Mutating a minibinder against Cmr5

The target is the CRISPR type III-B/RAMP module-associated protein Cmr5 from Thermocrinis.

Target sequence: MRSKVQKLAQLAYECVKEVKGKEFASKYLAYARKLPSMITYNGLLTTVAFAKTKAKKEDAWRKLLEHLEKFLRKEGIKQDNKDLIEFLSEREVQEYRFITKRVLDFSQWLKRVAEGEIEDEGKAD

Starting minibinder sequence: NQLEEDKEILDAGKEIYSIFKKYKLSEEIQLGMYQTLFEFIYEVEDPEIKKELLKFVNEIINR

The two are predicted to dock like this:
Amino acid sequence: MRSKVQKLAQLAYECVKEVKGKEFASKYLAYARKLPSMITYNGLLTTVAFAKTKAKKEDAWRKLLEHLEKFLRKEGIKQDNKDLIEFLSEREVQEYRFITKRVLDFSQWLKRVAEGEIEDEGKAD
Amino acid sequence: NQLEEDKEILDAGKEIYSIFKKYKLSEEIQLGMYQTLFEFIYEVEDPEIKKELLKFVNEIINR
Repeated sequence: MRSKVQKLAQLAYECVKEVKGKEFASKYLAYARKLPSMITYNGLLTTVAFAKTKAKKEDAWRKLLEHLEKFLRKEGIKQDNKDLIEFLSEREVQEYRFITKRVLDFSQWLKRVAEGEIEDEGKAD
Repeated sequence: NQLEEDKEILDAGKEIYSIFKKYKLSEEIQLGMYQTLFEFIYEVEDPEIKKELLKFVNEIINR
């Protein structure tokens, strides 16, 4: 039976593998690097709302949102087809804080794995 | 009372909504304003006012 850390790392690896080699991969890496601090300092709902605004024009943000939702489904936290902001905003505060911590942990693994798997060409957006 | 407080929060949310519509905002300011709107949504007890504030968020996202 895999530990929680092994499951987080495995899902992060699978997510980054989908992005590796794509034209938007370097932007995904840049945004994955920012994601933990955005969640920590601005909150999960804020981060998701900002990401949704950006995802209208940027494939990298769209993929990051897909990967956050995939994590929530894999954890059994989200099982419905509600919009992610609607789902999160309906949680009681204690549950929302728990979800935020879980997503923060995943985002740190996404950052680590993206840094290891995606070439950084020395240019960031 | 609580309903009057919720209505005052809704008025503040309307101001934030109008700012998003009127100005080009830096990413830092957008993050701060989204954060304020979600704090309002959690603070408000009246479910119809919560729905209206969430409607503002969705309209801002889709602007």

All structures and effects on binding described here are computational predictions, and none has been measured in a laboratory.

The first variant, Y42L/I61V, scores below the starting design, which remains the parent. In that design, binder Tyr42 lies against target Leu45, Val93 and Tyr96 and hydrogen-bonds to the backbone of Leu88 and Arg91, while binder Ile61 touches target Ala49 and Lys52. The variant cannot be placed reliably on the target. Both side chains shrink, so lost packing is plausible, but neither mutation can be singled out.

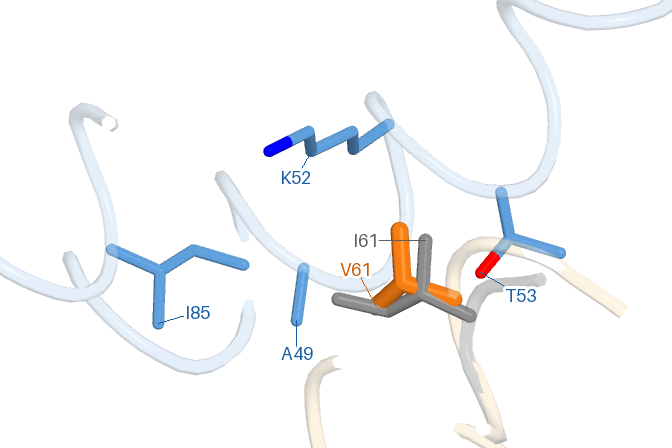
The I61V site beside target Ala49, Lys52, Thr53 and Ile85, with the old side chain gray, the new one orange and target residues blue. Each close-up shows one of several predicted models, with close polar atoms joined by dashes; the text goes by what most predictions agree on, which may be fewer bonds.

Q30E/Y42F is expected to be a stronger binder and becomes the parent. Binder Gln30 only grazes target Phe50, whereas Glu30 rests against it and forms a salt bridge with target Lys54, which binder Glu27 gives up. Binder Phe42 keeps a ring against target Leu45 but lacks the hydroxyl for tyrosine's hydrogen bonds. The gain could come from either mutation or both.

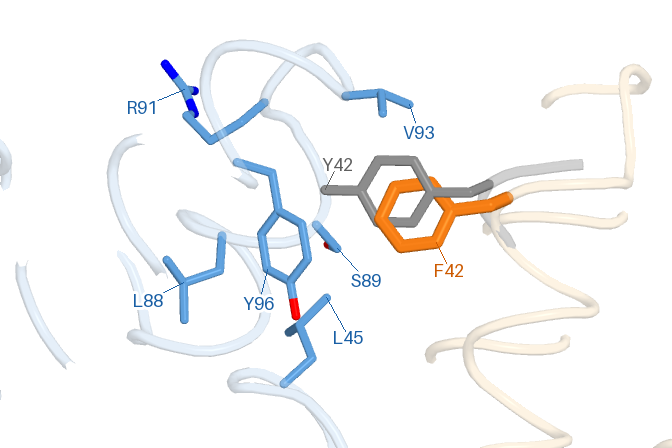
Y42F among target Leu45, Leu88, Arg91, Val93 and Tyr96.

L31V/F38V/F42Y/I61K scores far below the parent, with no dependable model of the complex. The valines shorten binder Leu31, which meets target Asn42, Thr46 and Phe50, and binder Phe38, which covers target Leu45, Thr46, Ala49 and Ile85. Binder Lys61 would also bring positive charge near target Lys52 and Lys56. Both poorer packing and repulsion may contribute.

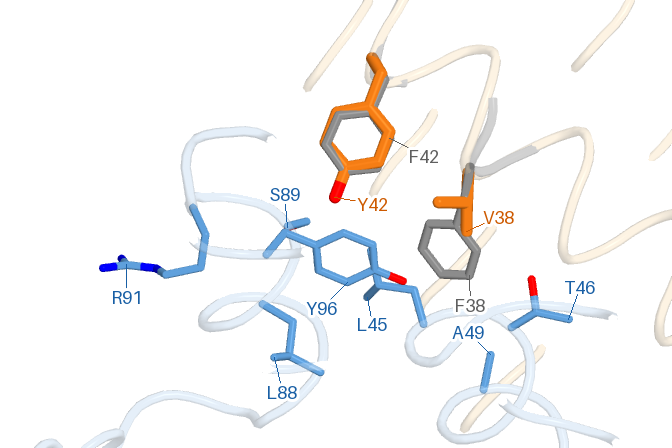
F38V and F42Y overlaid on the parent's pose, near target Leu45, Thr46, Ala49 and Tyr96.

With L31Y/N62D, the design is expected to be a weaker binder. Binder Tyr31 touches the same target residues as leucine, and binder Gln35 gains a hydrogen bond to the backbone of target Asn42. However, binder Glu30 leaves target Phe50, and Asp62 loses the backbone hydrogen bond that Asn62 makes with target Lys56. These losses may outweigh the new bond.

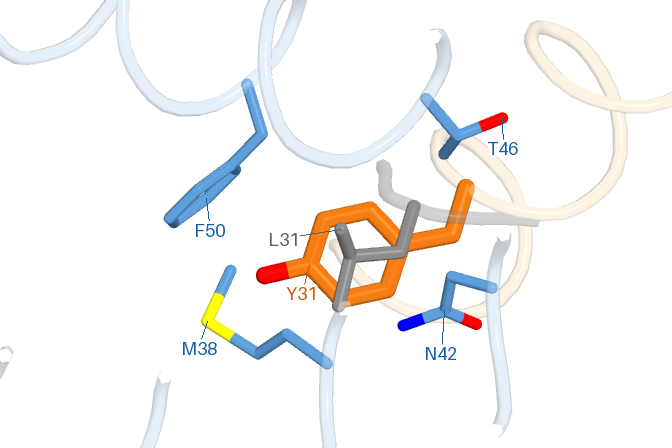
L31Y with target Met38, Asn42, Thr46 and Phe50.

The single mutation F38Y scores far below the parent. It adds only a hydroxyl to binder Phe38, yet the binding mode becomes uncertain. The largely nonpolar patch around target Leu45, Ala49 and Ile85 probably offers that group too little room or no hydrogen-bond partner.

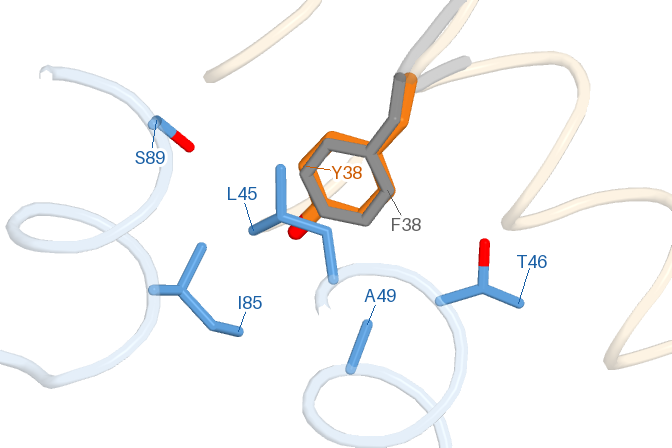
F38Y beside target Leu45, Thr46, Ala49, Ile85 and Ser89.

F38Q is expected to be a much weaker binder. A flexible polar amide replaces the ring, and no reliable complex emerges. Glutamine is smaller than phenylalanine, so crowding alone is unlikely to explain both mutations at this position; the patch appears to favor a wholly nonpolar side chain.

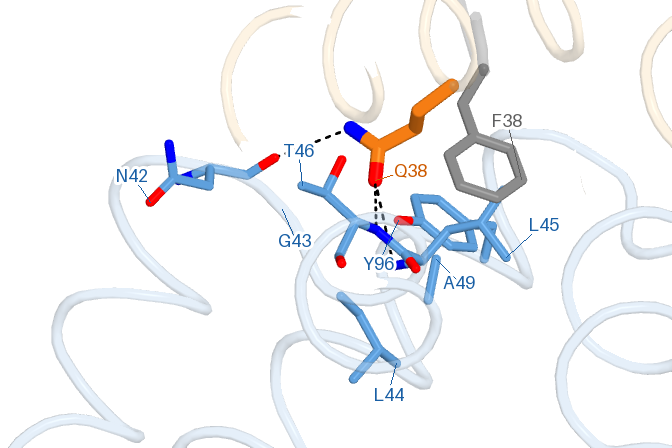
F38Q near target Asn42, Leu45, Thr46 and Ala49.

E30L/L31Y/Q35Y/I61P scores far below the parent, and its position on the target is unresolved. Binder Leu30 cannot form a salt bridge with target Lys54, and a bulky tyrosine replaces binder Gln35, a hydrogen-bond partner of target Asn42. Proline may also distort the end of the binder's third helix. These effects cannot be separated.

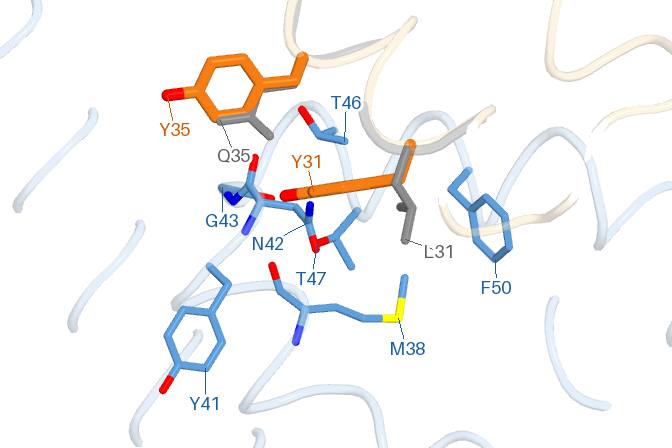
L31Y and Q35Y overlaid on the parent's pose, with target Met38, Asn42, Thr46 and Phe50.

The combination E27V/E30F/I61Y/N62F is expected to be a far weaker binder. It removes the charges of binder Glu27 and Glu30, which pair with target Lys34 and Lys54, and puts large rings near target Lys52 and Lys56. Lost attraction and crowding are both plausible, although there is no trustworthy structure in which to check them.

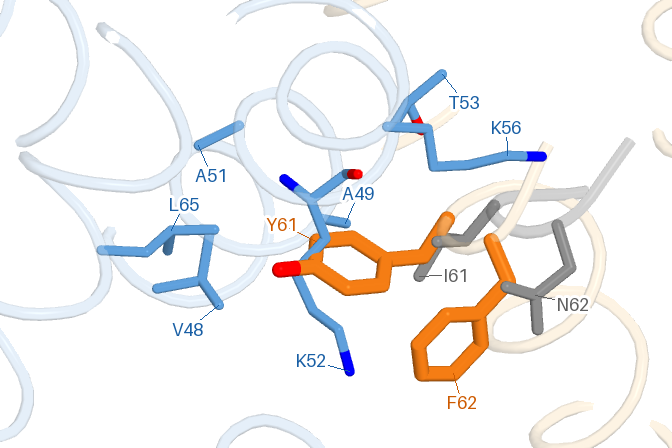
I61Y and N62F overlaid on the parent's pose, near target Ala49, Lys52, Thr53 and Lys56.

On its own, F42E scores far below the parent. Binder Phe42 rests against target Leu45, whereas the variant has no well-defined placement. Burying a carboxylate against a hydrophobic surface means stripping away its water, a cost that probably explains the result.

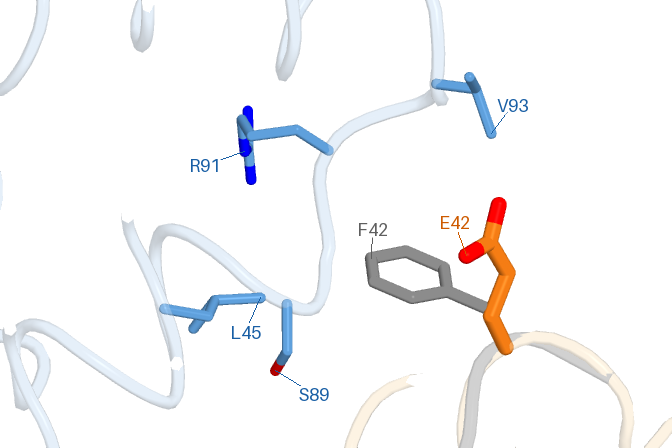
F42E overlaid on the parent's pose, with target Leu45, Ser89, Arg91 and Val93.

E27P/L31E/Y34F/F38Y is expected to be a much weaker binder, and its contacts cannot be assigned. F38Y is already very damaging alone and may suffice here. The variant therefore says little about putting a charge at binder position 31, or about removing the hydroxyl that links binder Tyr34 to target Thr53.

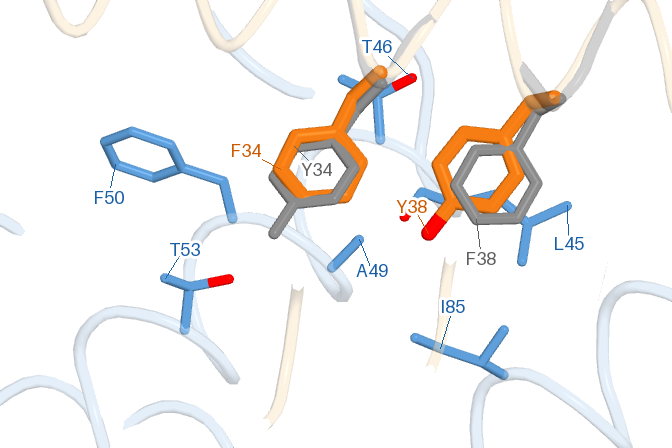
F38Y and Y34F overlaid on the parent's pose, among target Leu45, Ala49, Phe50 and Thr53.

Y34H scores far below the parent. Binder Tyr34 spreads across target Thr46, Ala49 and Phe50 while hydrogen-bonding to Thr53. With histidine, no convincing bound arrangement appears. Its smaller, more polar ring probably cannot provide the same coverage and reach.

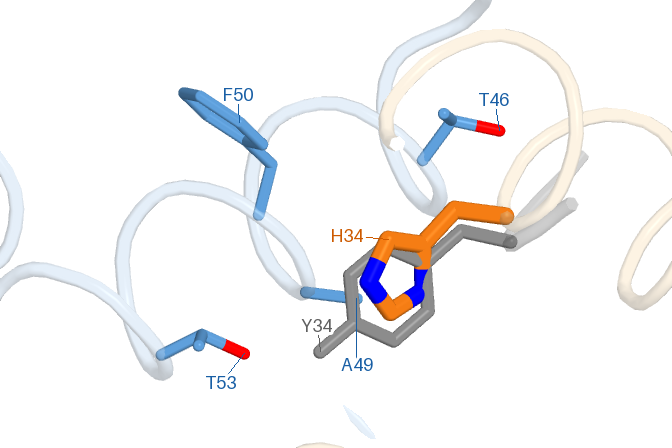
Y34H beside target Thr46, Ala49, Phe50 and Thr53.

A much weaker binder is expected from E27Y/L31H. In the parent, binder Glu27 and Leu31 both touch target Phe50. Tyrosine cannot keep the salt bridge to target Lys34, and histidine brings polarity to a leucine's packing site. Either could matter, but the modelled complex is too uncertain to tell.

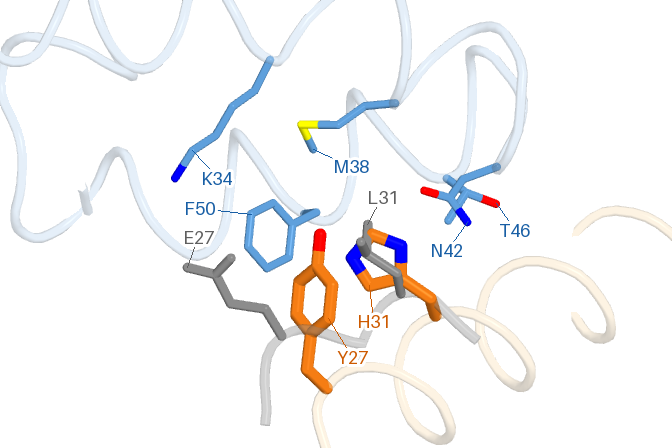
L31H and E27Y with target Lys34, Met38, Asn42, Thr46 and Phe50.

A12L scores far above the parent and is carried forward. Position 12 lies in the binder's first helix, and neither alanine nor leucine makes lasting contact with the target, so contacts do not explain the gain. The larger side chain might improve the binder's own packing and steady the helices that face Cmr5.

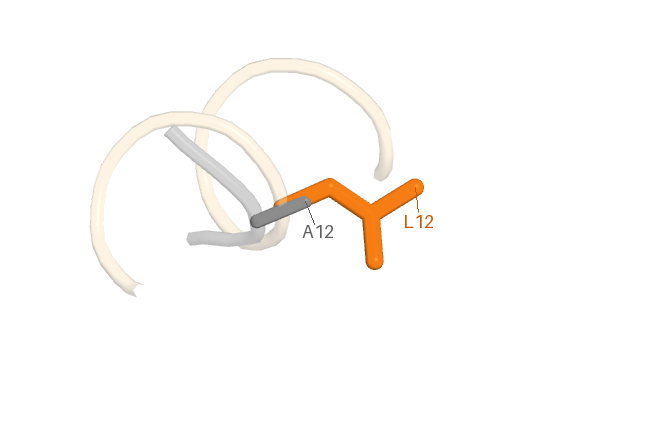
A12L in the binder, with no target residue near enough to be drawn.

E27D/E43L/E52K/F56L is expected to be a stronger binder and becomes the parent. Binder Asp27 stays against target Phe50 but pairs with target Lys54 instead of Lys34, joining binder Glu30 at that lysine. Binder Leu31 also gains contact with target Met38. The other three mutated positions have no consistent target contact. The rearranged charges may help, but so may changes within the binder.

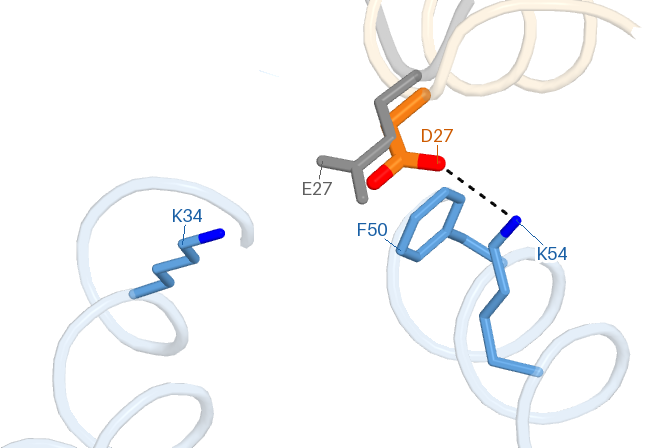
E27D near target Lys34, Phe50 and Lys54.

E30I/I61V scores about level with the parent and is not retained. Binder Ile30 still touches target Phe50, without the salt bridge to Lys54. Binder Val61 still meets target Ala49 and Lys52, without the backbone hydrogen bond to Lys56. Preserved packing may be enough at these sites, perhaps because binder Asp27 remains available to pair with target Lys54.

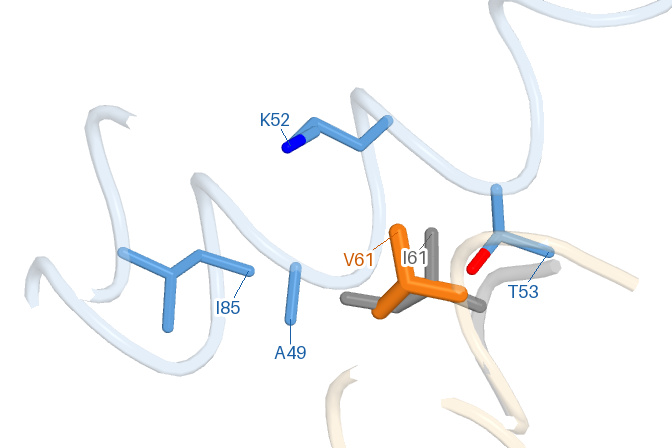
I61V with target Ala49, Lys52, Thr53 and Ile85.

The pair D27W/I61L scores far below the parent and yields no reliable placement. Tryptophan replaces a small acidic partner of target Lys54 with a large neutral ring, while leucine changes the branching of the side chain against target Ala49 and Lys52. Charge loss or a shape mismatch at either site could be responsible.

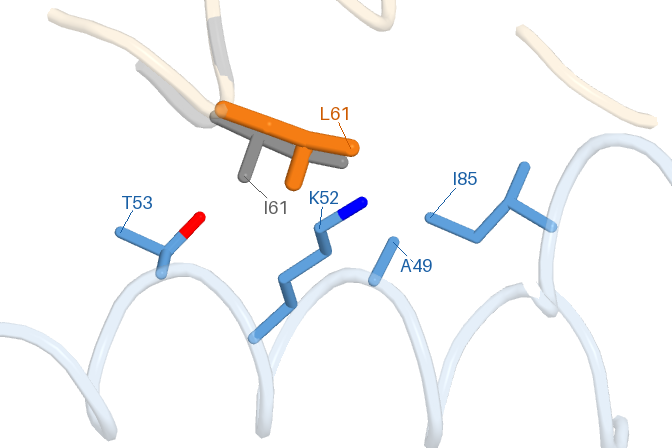
I61L beside target Ala49, Lys52, Thr53 and Ile85.

I16V/L31F/L56M/N58D is expected to be a much weaker binder. Binder Phe31 keeps leucine's contacts and adds target Thr46, and binder Asn62 gains a backbone hydrogen bond to target Lys56. Yet binder Glu30 loses its salt bridge to target Lys54, and binder Gln35 its hydrogen bond to target Asn42. Binder position 58 loses a faint contact with target Asp83, while positions 16 and 56 stay out of steady contact. The ring may displace its neighbors, though the other mutations could also contribute.

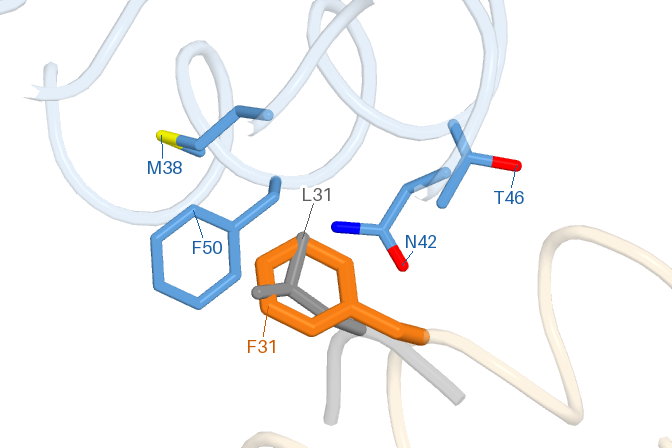
L31F among target Met38, Asn42, Thr46 and Phe50.

The best design overall carries A12L/E27D/Q30E/Y42F/E43L/E52K/F56L and is expected to be a far stronger binder than the starting design.

Its sequence: NQLEEDKEILDLGKEIYSIFKKYKLSDEIELGMYQTLFEFIFLVEDPEIKKKLLKLVNEIINR

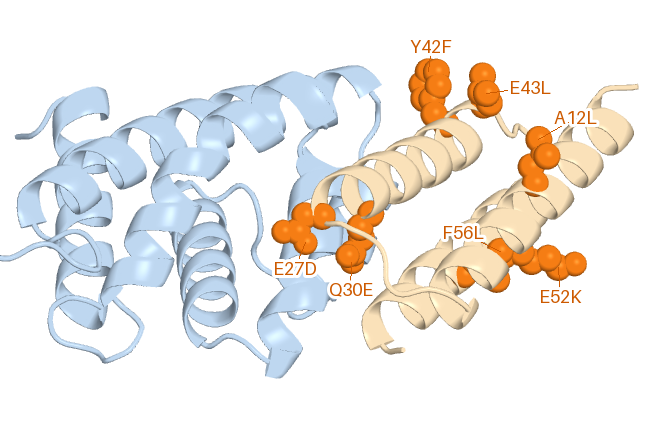
The whole final complex, with the target pale blue, the binder pale orange and side chains that differ from the start as orange spheres.

The predictions favor a binder whose second helix carries most of the interface. Single mutations give the clearest support for three of its rings: Tyr34 against target Phe50 and bonded to Thr53, Phe38 on target Leu45, Ala49 and Ile85, and Phe42, which touches target Val93 in the best design. Beside them, that design keeps Leu31 against target Met38, Asn42 and Phe50, and Gln35 bonded to target Asn42. Acidic residues at binder positions 27 and 30 suit target Lys54, although the charge at 30 appears dispensable in a variant carrying Asp27.

On the third helix, binder Leu54 touches target Ser89, and position 61 meets target Ala49 and Lys52 with isoleucine or, in one background, valine. Away from the interface, leucine is strongly favored over alanine at binder position 12. The predictions argue against histidine at 34, polar groups at 38 and a negative charge at 42. Every variant replacing binder Leu31, or removing the acid at 27, also scores below its parent, but each carries other mutations, so those cautions are less certain.